The surface this nanobody covers, on a putative quinol monooxygenase from an unclassified Frankia, consists of a loop running into a β-strand, a hydrophobic patch beside that strand, and a neighbouring helical stretch. The structures and the effects on binding are all predictions, and experiment might contradict them.

The target sequence: MPPVAVMFTFSVPADKIDDAIGILGEISAAMKAEEPAVLMHVSHQRADKPGSFAFYELYPDETAFKAHGKGPIMKAAGRRLNALMEQPGKGFILSPVTGVGLPTSARP

The starting nanobody: EVQLVESGGGLVQPGRSLTLSCAASGFTNPILNAGWYRQAPGKQRELVAAIILDNPYYADSVKGRFTISRDNAKNSIYLQMNSLRPEDTALYYCAATAWNDPDNYWGQGTQVTVSS

Predicted complex (target, then binder):
């Protein structure tokens, strides 16, 4: 089964930025402990728009991707993070092609 | 073109129930996030309920009273509102994003008025 990558973006109001960063840190710690199948799950803040955030996510296959989305970490964190968002977040499903540091082959 | 059309709003007495519907059409990709937002006069728009990756989320003010659901076959999102209170009075908007689509989509809104 081919690997799946995801780019997900969202925005929060200026007074909620620190809350969002805290929640993102909790997600990373929980995923490290409880979701070892996930290859990458990295959160980013835009330097030019501090209220704008992005995830880059990499899964070994679609099964791992779906398990993360339906799992207890995202159920809990989704509630807390969505409470901060002004509008629904956006997501792109991607197929890895090539790269430096890519954990699995990008060949489709 | 993508369209979100809300329906089901109206005038109701406190303690009664309403079901809001949001019919989605024109999406060429699966819906990723969908939800209901509300804006009362003089207030900022706030999240009421959302479905993200099949997980429902609720604002604290409506938790236990409102239920969000989705019917993928009908491409529709529903908000069941029970035990309505005067402070639930607002214009309710359906909003959605789809996978691999850079746009945010919003409906025109449906008015809910809870009169004591």
């Amino acid at each position: 089964m081919p690997p799946v990558a995801v780019m997900f973006t969202f925005s929060v109001p200026a007074d909620k930025i620190d809350d969002a960063i805290g929640i993102l840190g909790e997600i990373s710690a929980a995923m490290k402990a409880e979701e070892p199948a996930v290859l990458m799950h990295v959160s980013h803040q835009r330097a030019d728009k501090p209220g704008s955030f992005a995830f880059y996510e990499l899964y070994p296959d679609e099964t791992a991707f779906k398990a993360h989305g339906k799992g207890p970490i995202m159920k809990a964190a989704g509630r807390r993070l969505n409470a901060l968002m002004e509008q629904p977040g956006k997501g792109f499903i991607l197929s890895p092609v090539t790269g430096v540091g890519l954990p699995t082959s990008a060949r489709p | 073109e993508v369209q979100l059309v809300e329906s089901g709003g109206g005038l109701v007495q406190p303690g009664r129930s309403l079901t809001l519907s949001c019919a989605a059409s024109g999406f060429t990709n699966p819906i990723l996030n969908a939800g209901w937002y509300r804006q009362a006069p003089g207030k900022q728009r706030e999240l009421v309920a959302a479905i993200i990756l099949d997980n429902p989320y609720y604002a604290d003010s409506v938790k236990g009273r409102f239920t969000i659901s989705r019917d993928n076959a009908k491409n529709s999102i529903y908000l069941q509102m029970n035990s309505l209170r005067p402070e639930d009075t607002a214009l309710y908007y359906c909003a959605a994003t789809a996978w691999n689509d850079p746009d945010n989509y919003w409906g025109q809104g449906t008015q809910v008025t809870v009169s004591s």

Residues are numbered sequentially along each chain, not by an antibody scheme. In the starting model, the binder's CDR3 followed the target's loop and strand from Gln87 to Ile93, with CDR1 and the framework residues Tyr37 and Trp106 alongside, while CDR2 faced the helical stretch. Each round made a swap in the current lead, the best design up to that point.

The first round tried p.Trp99His in CDR3, and predicted binding was about the same. The tryptophan had lain against target Val6, Phe65, Gly91, Phe92 and Ile93, whereas the smaller histidine only grazed Ile93. Other contacts shifted too: binder Leu32 left target Phe8 and Lys90, binder Ile52 traded target Asn82 for Phe8 and Pro88, and binder Leu47 reached target Ala83. This rearrangement may have offset the loss of the large ring. The current lead kept its tryptophan.

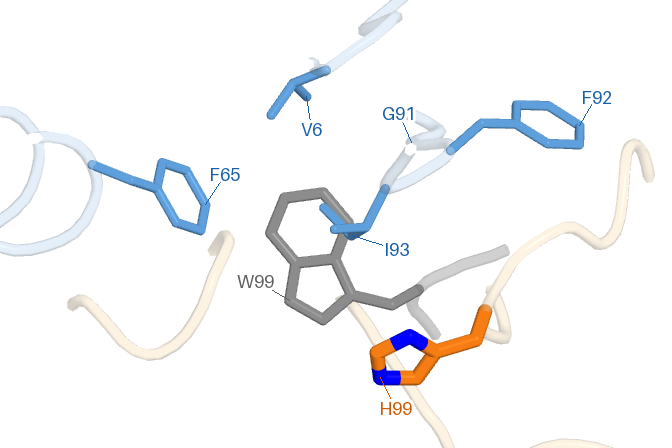
The p.Trp99His swap beside target Val6, Phe65, Gly91, Phe92 and Ile93, with the old side chain gray, the new one orange and the target's residues blue. Only one of the repeated predictions is pictured each time, with dashes for its possible hydrogen bonds; the text follows the consensus of the predictions, so the two can differ.

With p.Asn104Lys, also in CDR3, predicted binding became far weaker. The asparagine had hydrogen-bonded to target Gln87 and Lys90, but the variant could not be placed reliably on the target. A long, positively charged side chain next to target Lys90 is a plausible cause. The swap was dropped.

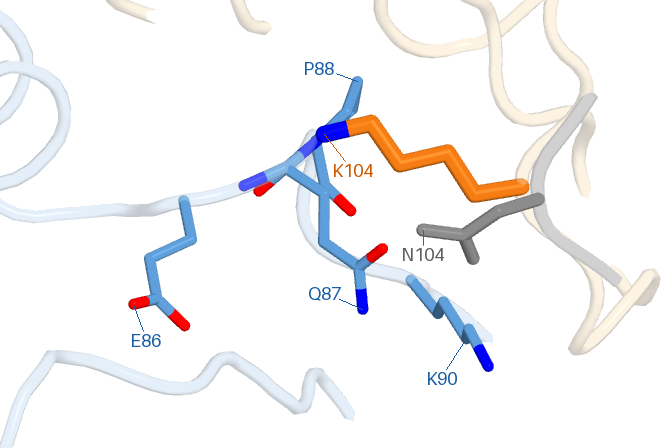
The p.Asn104Lys swap, laid onto the earlier design's pose, with target Glu86, Gln87, Pro88 and Lys90.

In CDR2, p.Tyr57Phe left predicted binding essentially unchanged. The tyrosine had hydrogen-bonded to the backbone of target Met74 and rested on Gly78 and Arg79. Phenylalanine, lacking the hydroxyl, lost that bond and sat against target Arg79 and Ala83, which suggests that the bond contributed little. The swap was not kept.

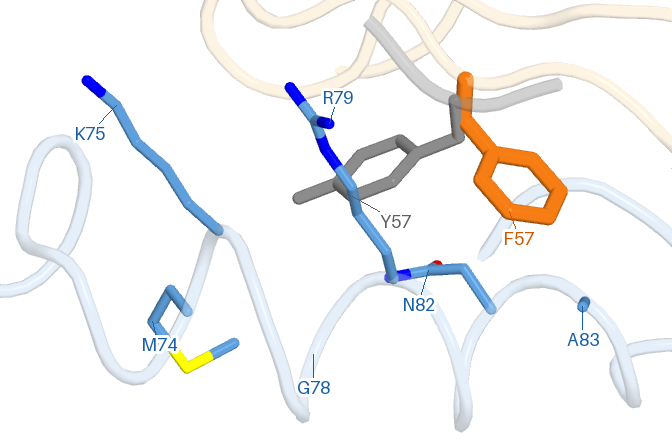
The p.Tyr57Phe swap among target Met74, Lys75, Gly78, Arg79, Asn82 and Ala83.

Next came p.Asp103Tyr in CDR3, with no appreciable change in predicted binding. Aspartate and tyrosine alike only brushed target Lys90. The position seemed too peripheral for the exchange of a charge for an aromatic ring to matter, and the aspartate stayed.

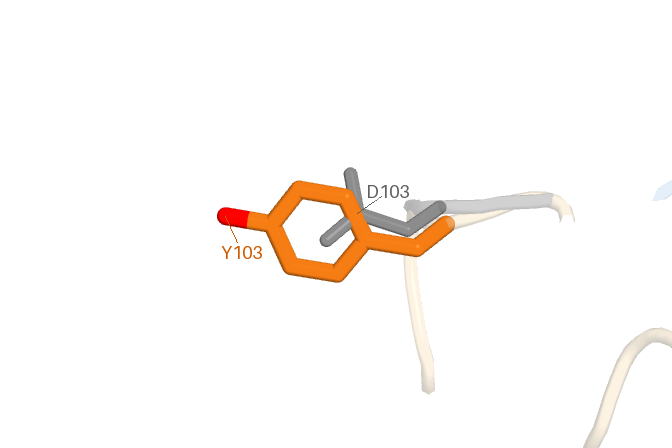
The p.Asp103Tyr swap, with no target residue near enough to be drawn.

The CDR3 swap p.Asn100Val made predicted binding much weaker. The asparagine had lain along the target's strand, pairing backbone to backbone with Gly91, touching Phe92 and hydrogen-bonding to the backbone of Ile93. The variant gave no trustworthy model of the complex and was set aside. Valine's side chain cannot form hydrogen bonds, so losing the amide may have loosened the hold on the strand.

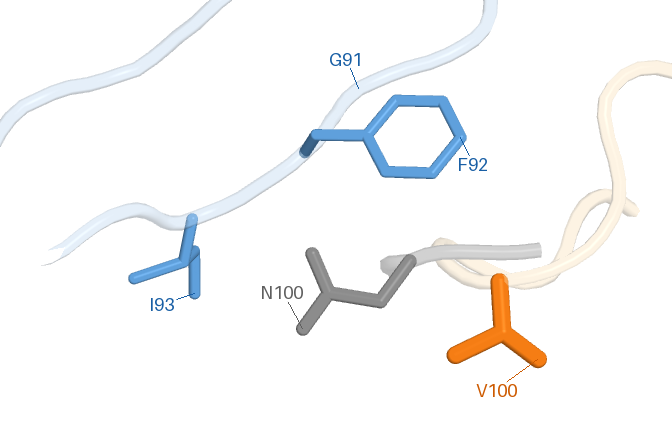
The p.Asn100Val swap, superimposed on the earlier design's pose, with target Gly91, Phe92 and Ile93.

After p.Thr97Pro, earlier in the same loop, predicted binding was far weaker. The threonine had sat against target Pro88 and hydrogen-bonded to the backbone of Gly89; where the proline variant would sit was uncertain. Proline has neither a hydroxyl nor a backbone NH, and it restricts the chain, so it could have both removed the bond and distorted CDR3. The starting design remained the current lead.

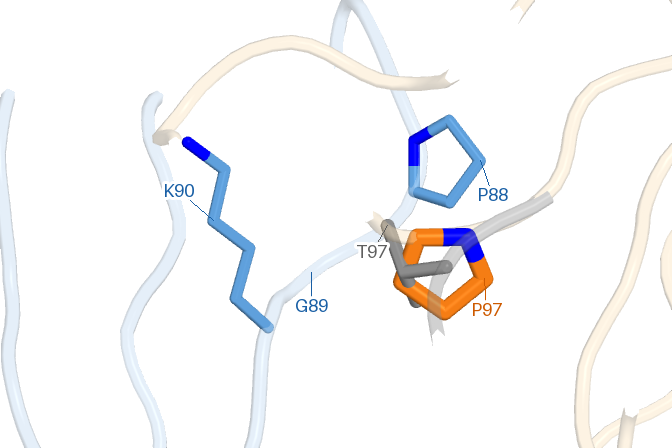
The p.Thr97Pro swap, laid onto the earlier design's pose, with target Pro88, Gly89 and Lys90.

The next round made p.Asn104Val in CDR3, and predicted binding was far stronger. In place of the asparagine's hydrogen bonds to target Gln87 and Lys90, valine packed against Gln87, Pro88 and Lys90. The framework also engaged target Glu86, with binder Tyr37 touching it and binder Arg45 hydrogen-bonding to its backbone. Some contacts went, notably the bond from binder Asn33 to the backbone of target Gly89. A proline ring and the methylenes of glutamine and lysine offer a fairly nonpolar surface, which probably suited compact valine better than either asparagine or the lysine tried earlier. This variant became the current lead.

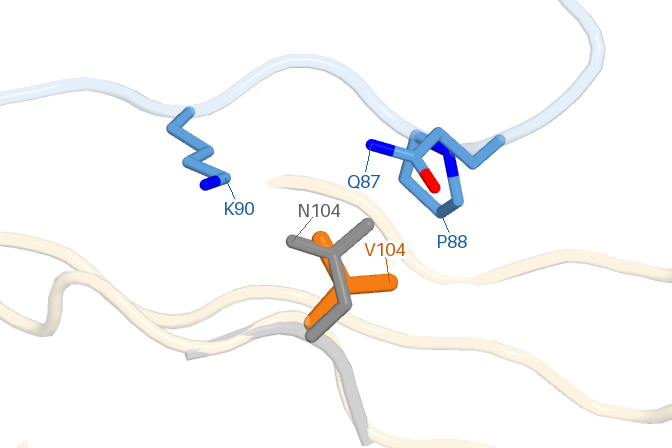
The p.Asn104Val swap with target Gln87, Pro88 and Lys90.

On that background, p.Pro102Glu in CDR3 left predicted binding about level. Like the proline, glutamate hydrogen-bonded through its backbone to target Lys90 and lay against Phe92, while binder Ile52 regained contact with target Asn82. The proline ring was evidently dispensable, but a negative charge near the target's lysine brought no clear benefit, and the swap was not carried forward.

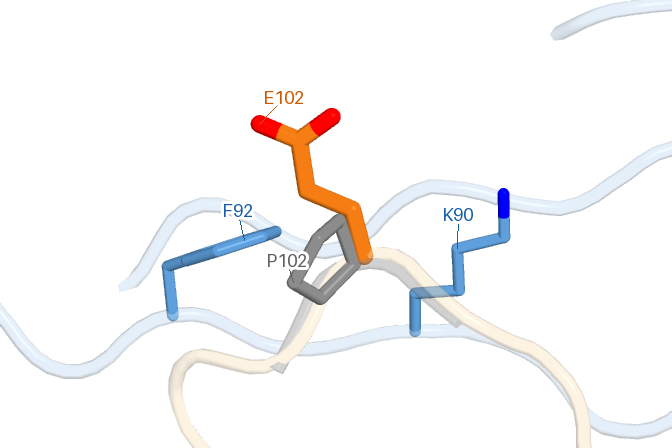
The p.Pro102Glu swap with target Lys90 and Phe92.

When p.Asn100Trp was tried in CDR3, predicted binding came out far weaker. No dependable pose emerged to compare with the asparagine's contacts along target Gly91, Phe92 and Ile93. Tryptophan and valine differ greatly in size, so their shared result points to a need for the small, polar amide, although bulk may have added to the trouble here. The asparagine stayed.

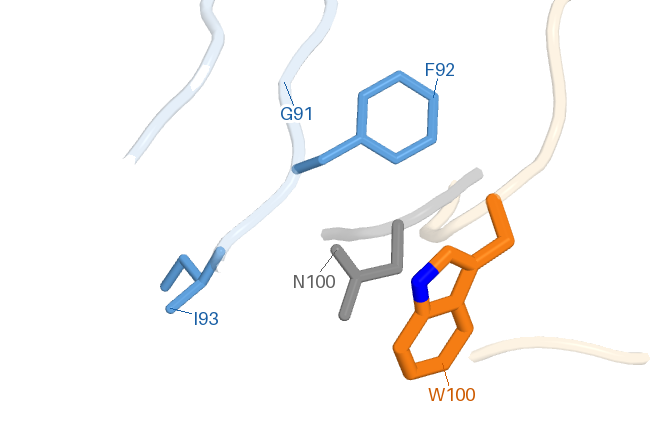
The p.Asn100Trp swap with target Gly91, Phe92 and Ile93.

Another CDR3 swap, p.Pro102Leu, gave weaker predicted binding and was dropped. Leucine kept both the backbone hydrogen bond to target Lys90 and the contact with Phe92, so the contacts do not explain the result. Nor does the loss of proline's rigidity alone, since glutamate had been tolerated.

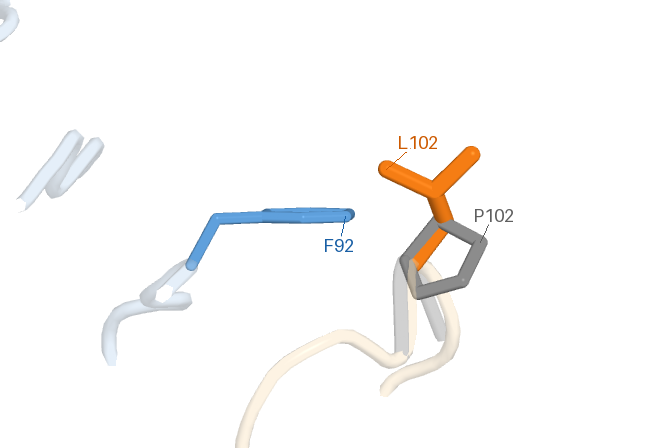
The p.Pro102Leu swap beside target Phe92.

In CDR1, p.Leu32Ile weakened predicted binding. Leucine had touched target Phe8 and Lys90; isoleucine kept Lys90 but exchanged Phe8 for Gly91. Among the shifts elsewhere, binder Val104 came away from target Pro88. Moving the branch closer to the backbone may have cost the side chain its reach to the aromatic ring. Leucine was retained.

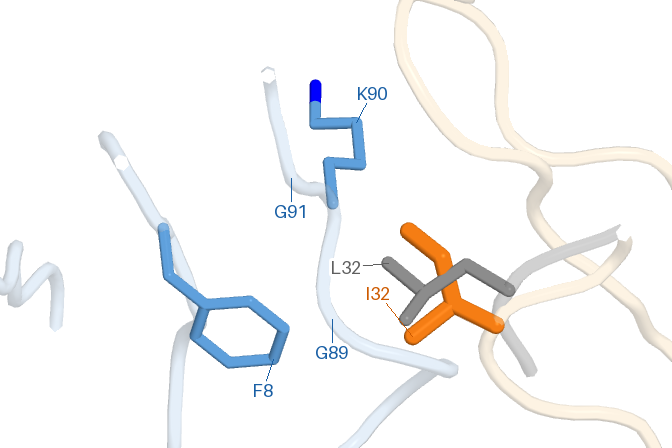
The p.Leu32Ile swap with target Phe8, Gly89, Lys90 and Gly91.

At the adjacent CDR1 position, p.Asn33Pro led to weaker predicted binding. Both residues lay against target Pro88, but binder Val104 and Trp106 lost their contacts with it, and binder Asn55 lost its hydrogen bond to the backbone of target Gly69. New contacts from binder Leu32 and Leu53 apparently did not compensate. The proline may have altered how the nanobody was seated, and it was not kept.

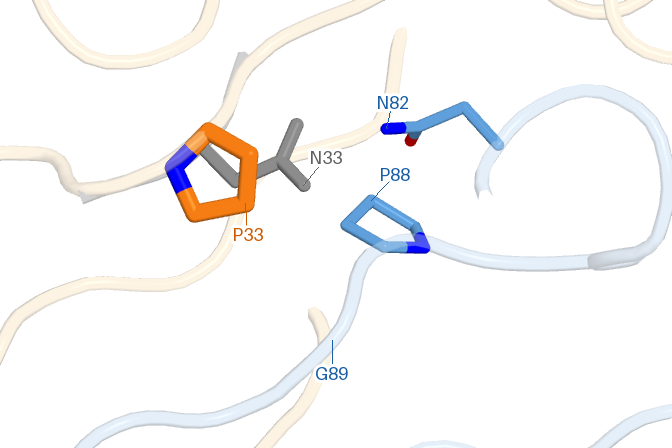
The p.Asn33Pro swap with target Asn82, Pro88 and Gly89.

With p.Ala95Leu, at the base of CDR3, predicted binding was much weaker. The alanine's methyl group had sat directly against target Pro88, and the variant had no convincing position on the target. Most likely there was no room for leucine where the target's loop came so close. The current lead was unchanged.

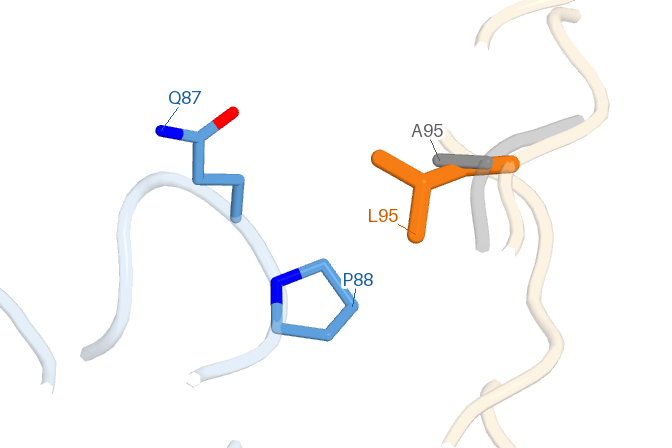
The p.Ala95Leu swap with target Gln87 and Pro88.

Back in CDR1, p.Asn33Gln made predicted binding stronger. In the current lead, the asparagine touched target Pro88 but no longer bonded to the backbone of Gly89. Glutamine kept the contact and restored the bond, presumably because an extra methylene gave its amide the reach, an option that proline had lacked entirely. Among other changes, binder Thr97 settled against target Gly89, and binder Arg45 lost its bond to target Glu86. The variant, carrying both Gln33 and Val104, became the current lead.

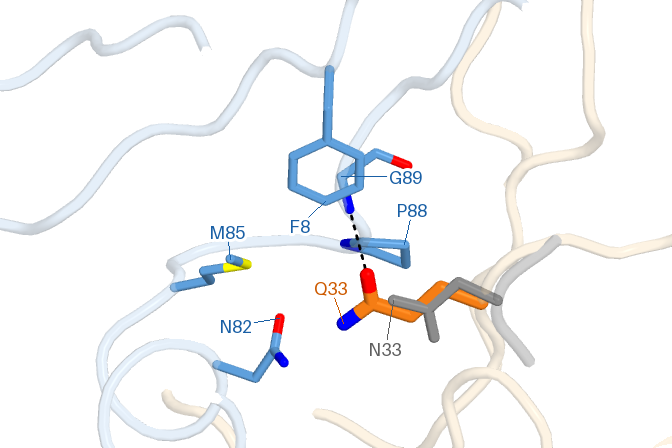
The p.Asn33Gln swap among target Phe8, Asn82, Met85, Pro88 and Gly89.

The following round put p.Tyr57Ser into CDR2, and predicted binding grew stronger. By this stage the tyrosine lay against target Arg79, Asn82 and Ala83. Serine kept the contacts with Arg79 and Ala83, and nearby binder Asn55 gained a hydrogen bond to the backbone of target Met74. Since phenylalanine had made no difference, albeit in the starting design, the benefit may have come from removing the ring and letting CDR2 settle against the helical surface. Ser57 joined the current lead.

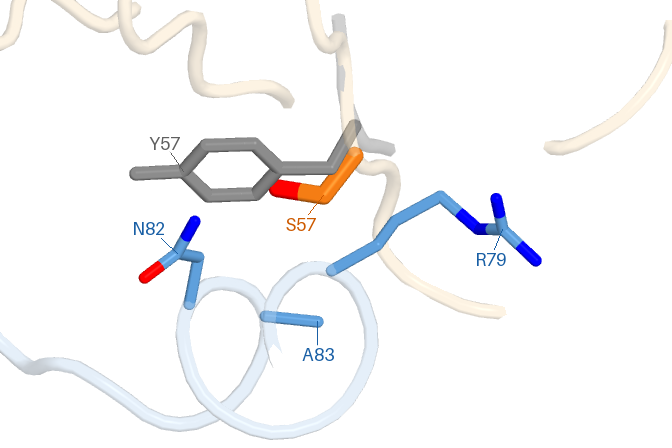
The p.Tyr57Ser swap with target Arg79, Asn82 and Ala83.

The swap p.Asn100Val was then repeated in this newer design, where predicted binding was again far weaker. This time the contacts could be read. Valine preserved the backbone pairing with target Gly91 and the contact with Phe92, but the hydrogen bond to the backbone of Ile93 was gone, and binder Pro102 lost touch with target Phe92. That supports the inference that the asparagine's side chain helped fasten CDR3 to the strand. The swap was discarded.

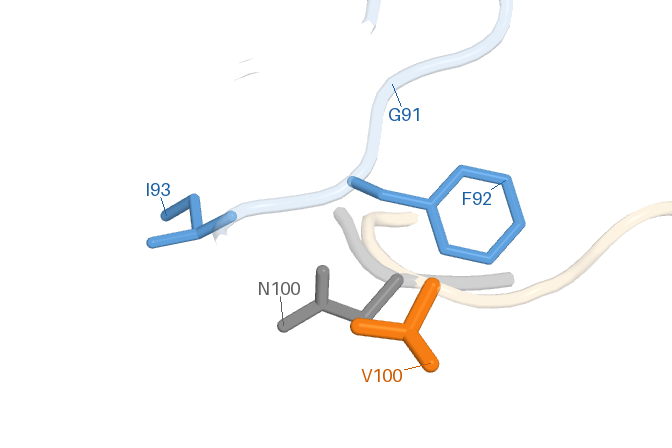
The p.Asn100Val swap beside target Gly91, Phe92 and Ile93.

In CDR2, p.Ile52Tyr made little difference to predicted binding. Isoleucine had only skimmed target Asn82, and tyrosine made similarly glancing contact with Gly69 and Asn82. Binder Ser57 gained a hydrogen bond to the backbone of target Arg79 and a contact with Asn82, without evident benefit, so the isoleucine stayed.

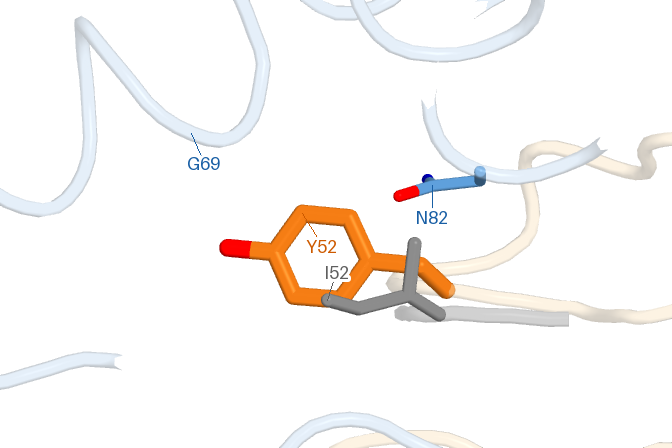
The p.Ile52Tyr swap with target Gly69 and Asn82.

The best design of the series was therefore p.Asn33Gln/p.Tyr57Ser/p.Asn104Val, with a confidently modelled interface and far stronger predicted binding than the start.

Its sequence: EVQLVESGGGLVQPGRSLTLSCAASGFTNPILQAGWYRQAPGKQRELVAAIILDNPSYADSVKGRFTISRDNAKNSIYLQMNSLRPEDTALYYCAATAWNDPDVYWGQGTQVTVSS

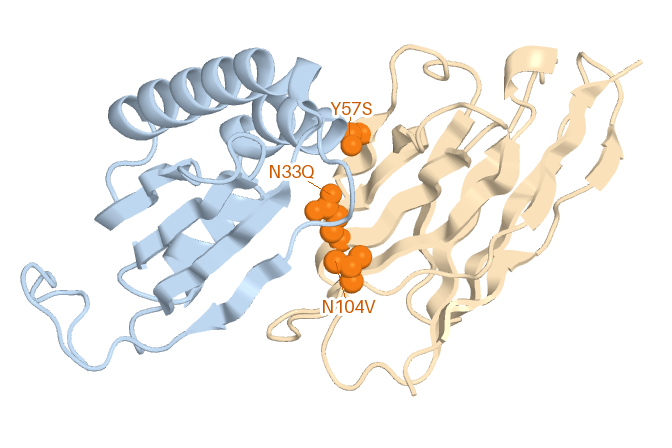
The whole final complex, with the target pale blue, the binder pale orange and the side chains that differ from the start as orange spheres.

Overall, the predictions favored a binder that fitted closely around target Pro88 and hydrogen-bonded to the target's backbone from Gly89 to Ile93. On the binder, that meant asparagine at 100, threonine at 97 and glutamine at 33 for the hydrogen bonds, a small alanine at 95 against the target's proline, and a compact, nonpolar valine at 104 against target Gln87 and Lys90. Leucine was preferred at binder position 32, where it reached target Phe8, and a small serine at 57, facing the helical stretch. Binder Trp99 covered the hydrophobic patch, although histidine did about as well in the starting design, and the peripheral positions 52 and 103 gained nothing from tyrosine.

The binder changes that the predictions most disfavored were replacing the amide at 100 with a hydrophobic side chain, adding bulk at 95, and placing lysine at 104 or proline at 97. Proline at 33, isoleucine at 32 and leucine at 102 carried smaller but clear costs in predicted binding.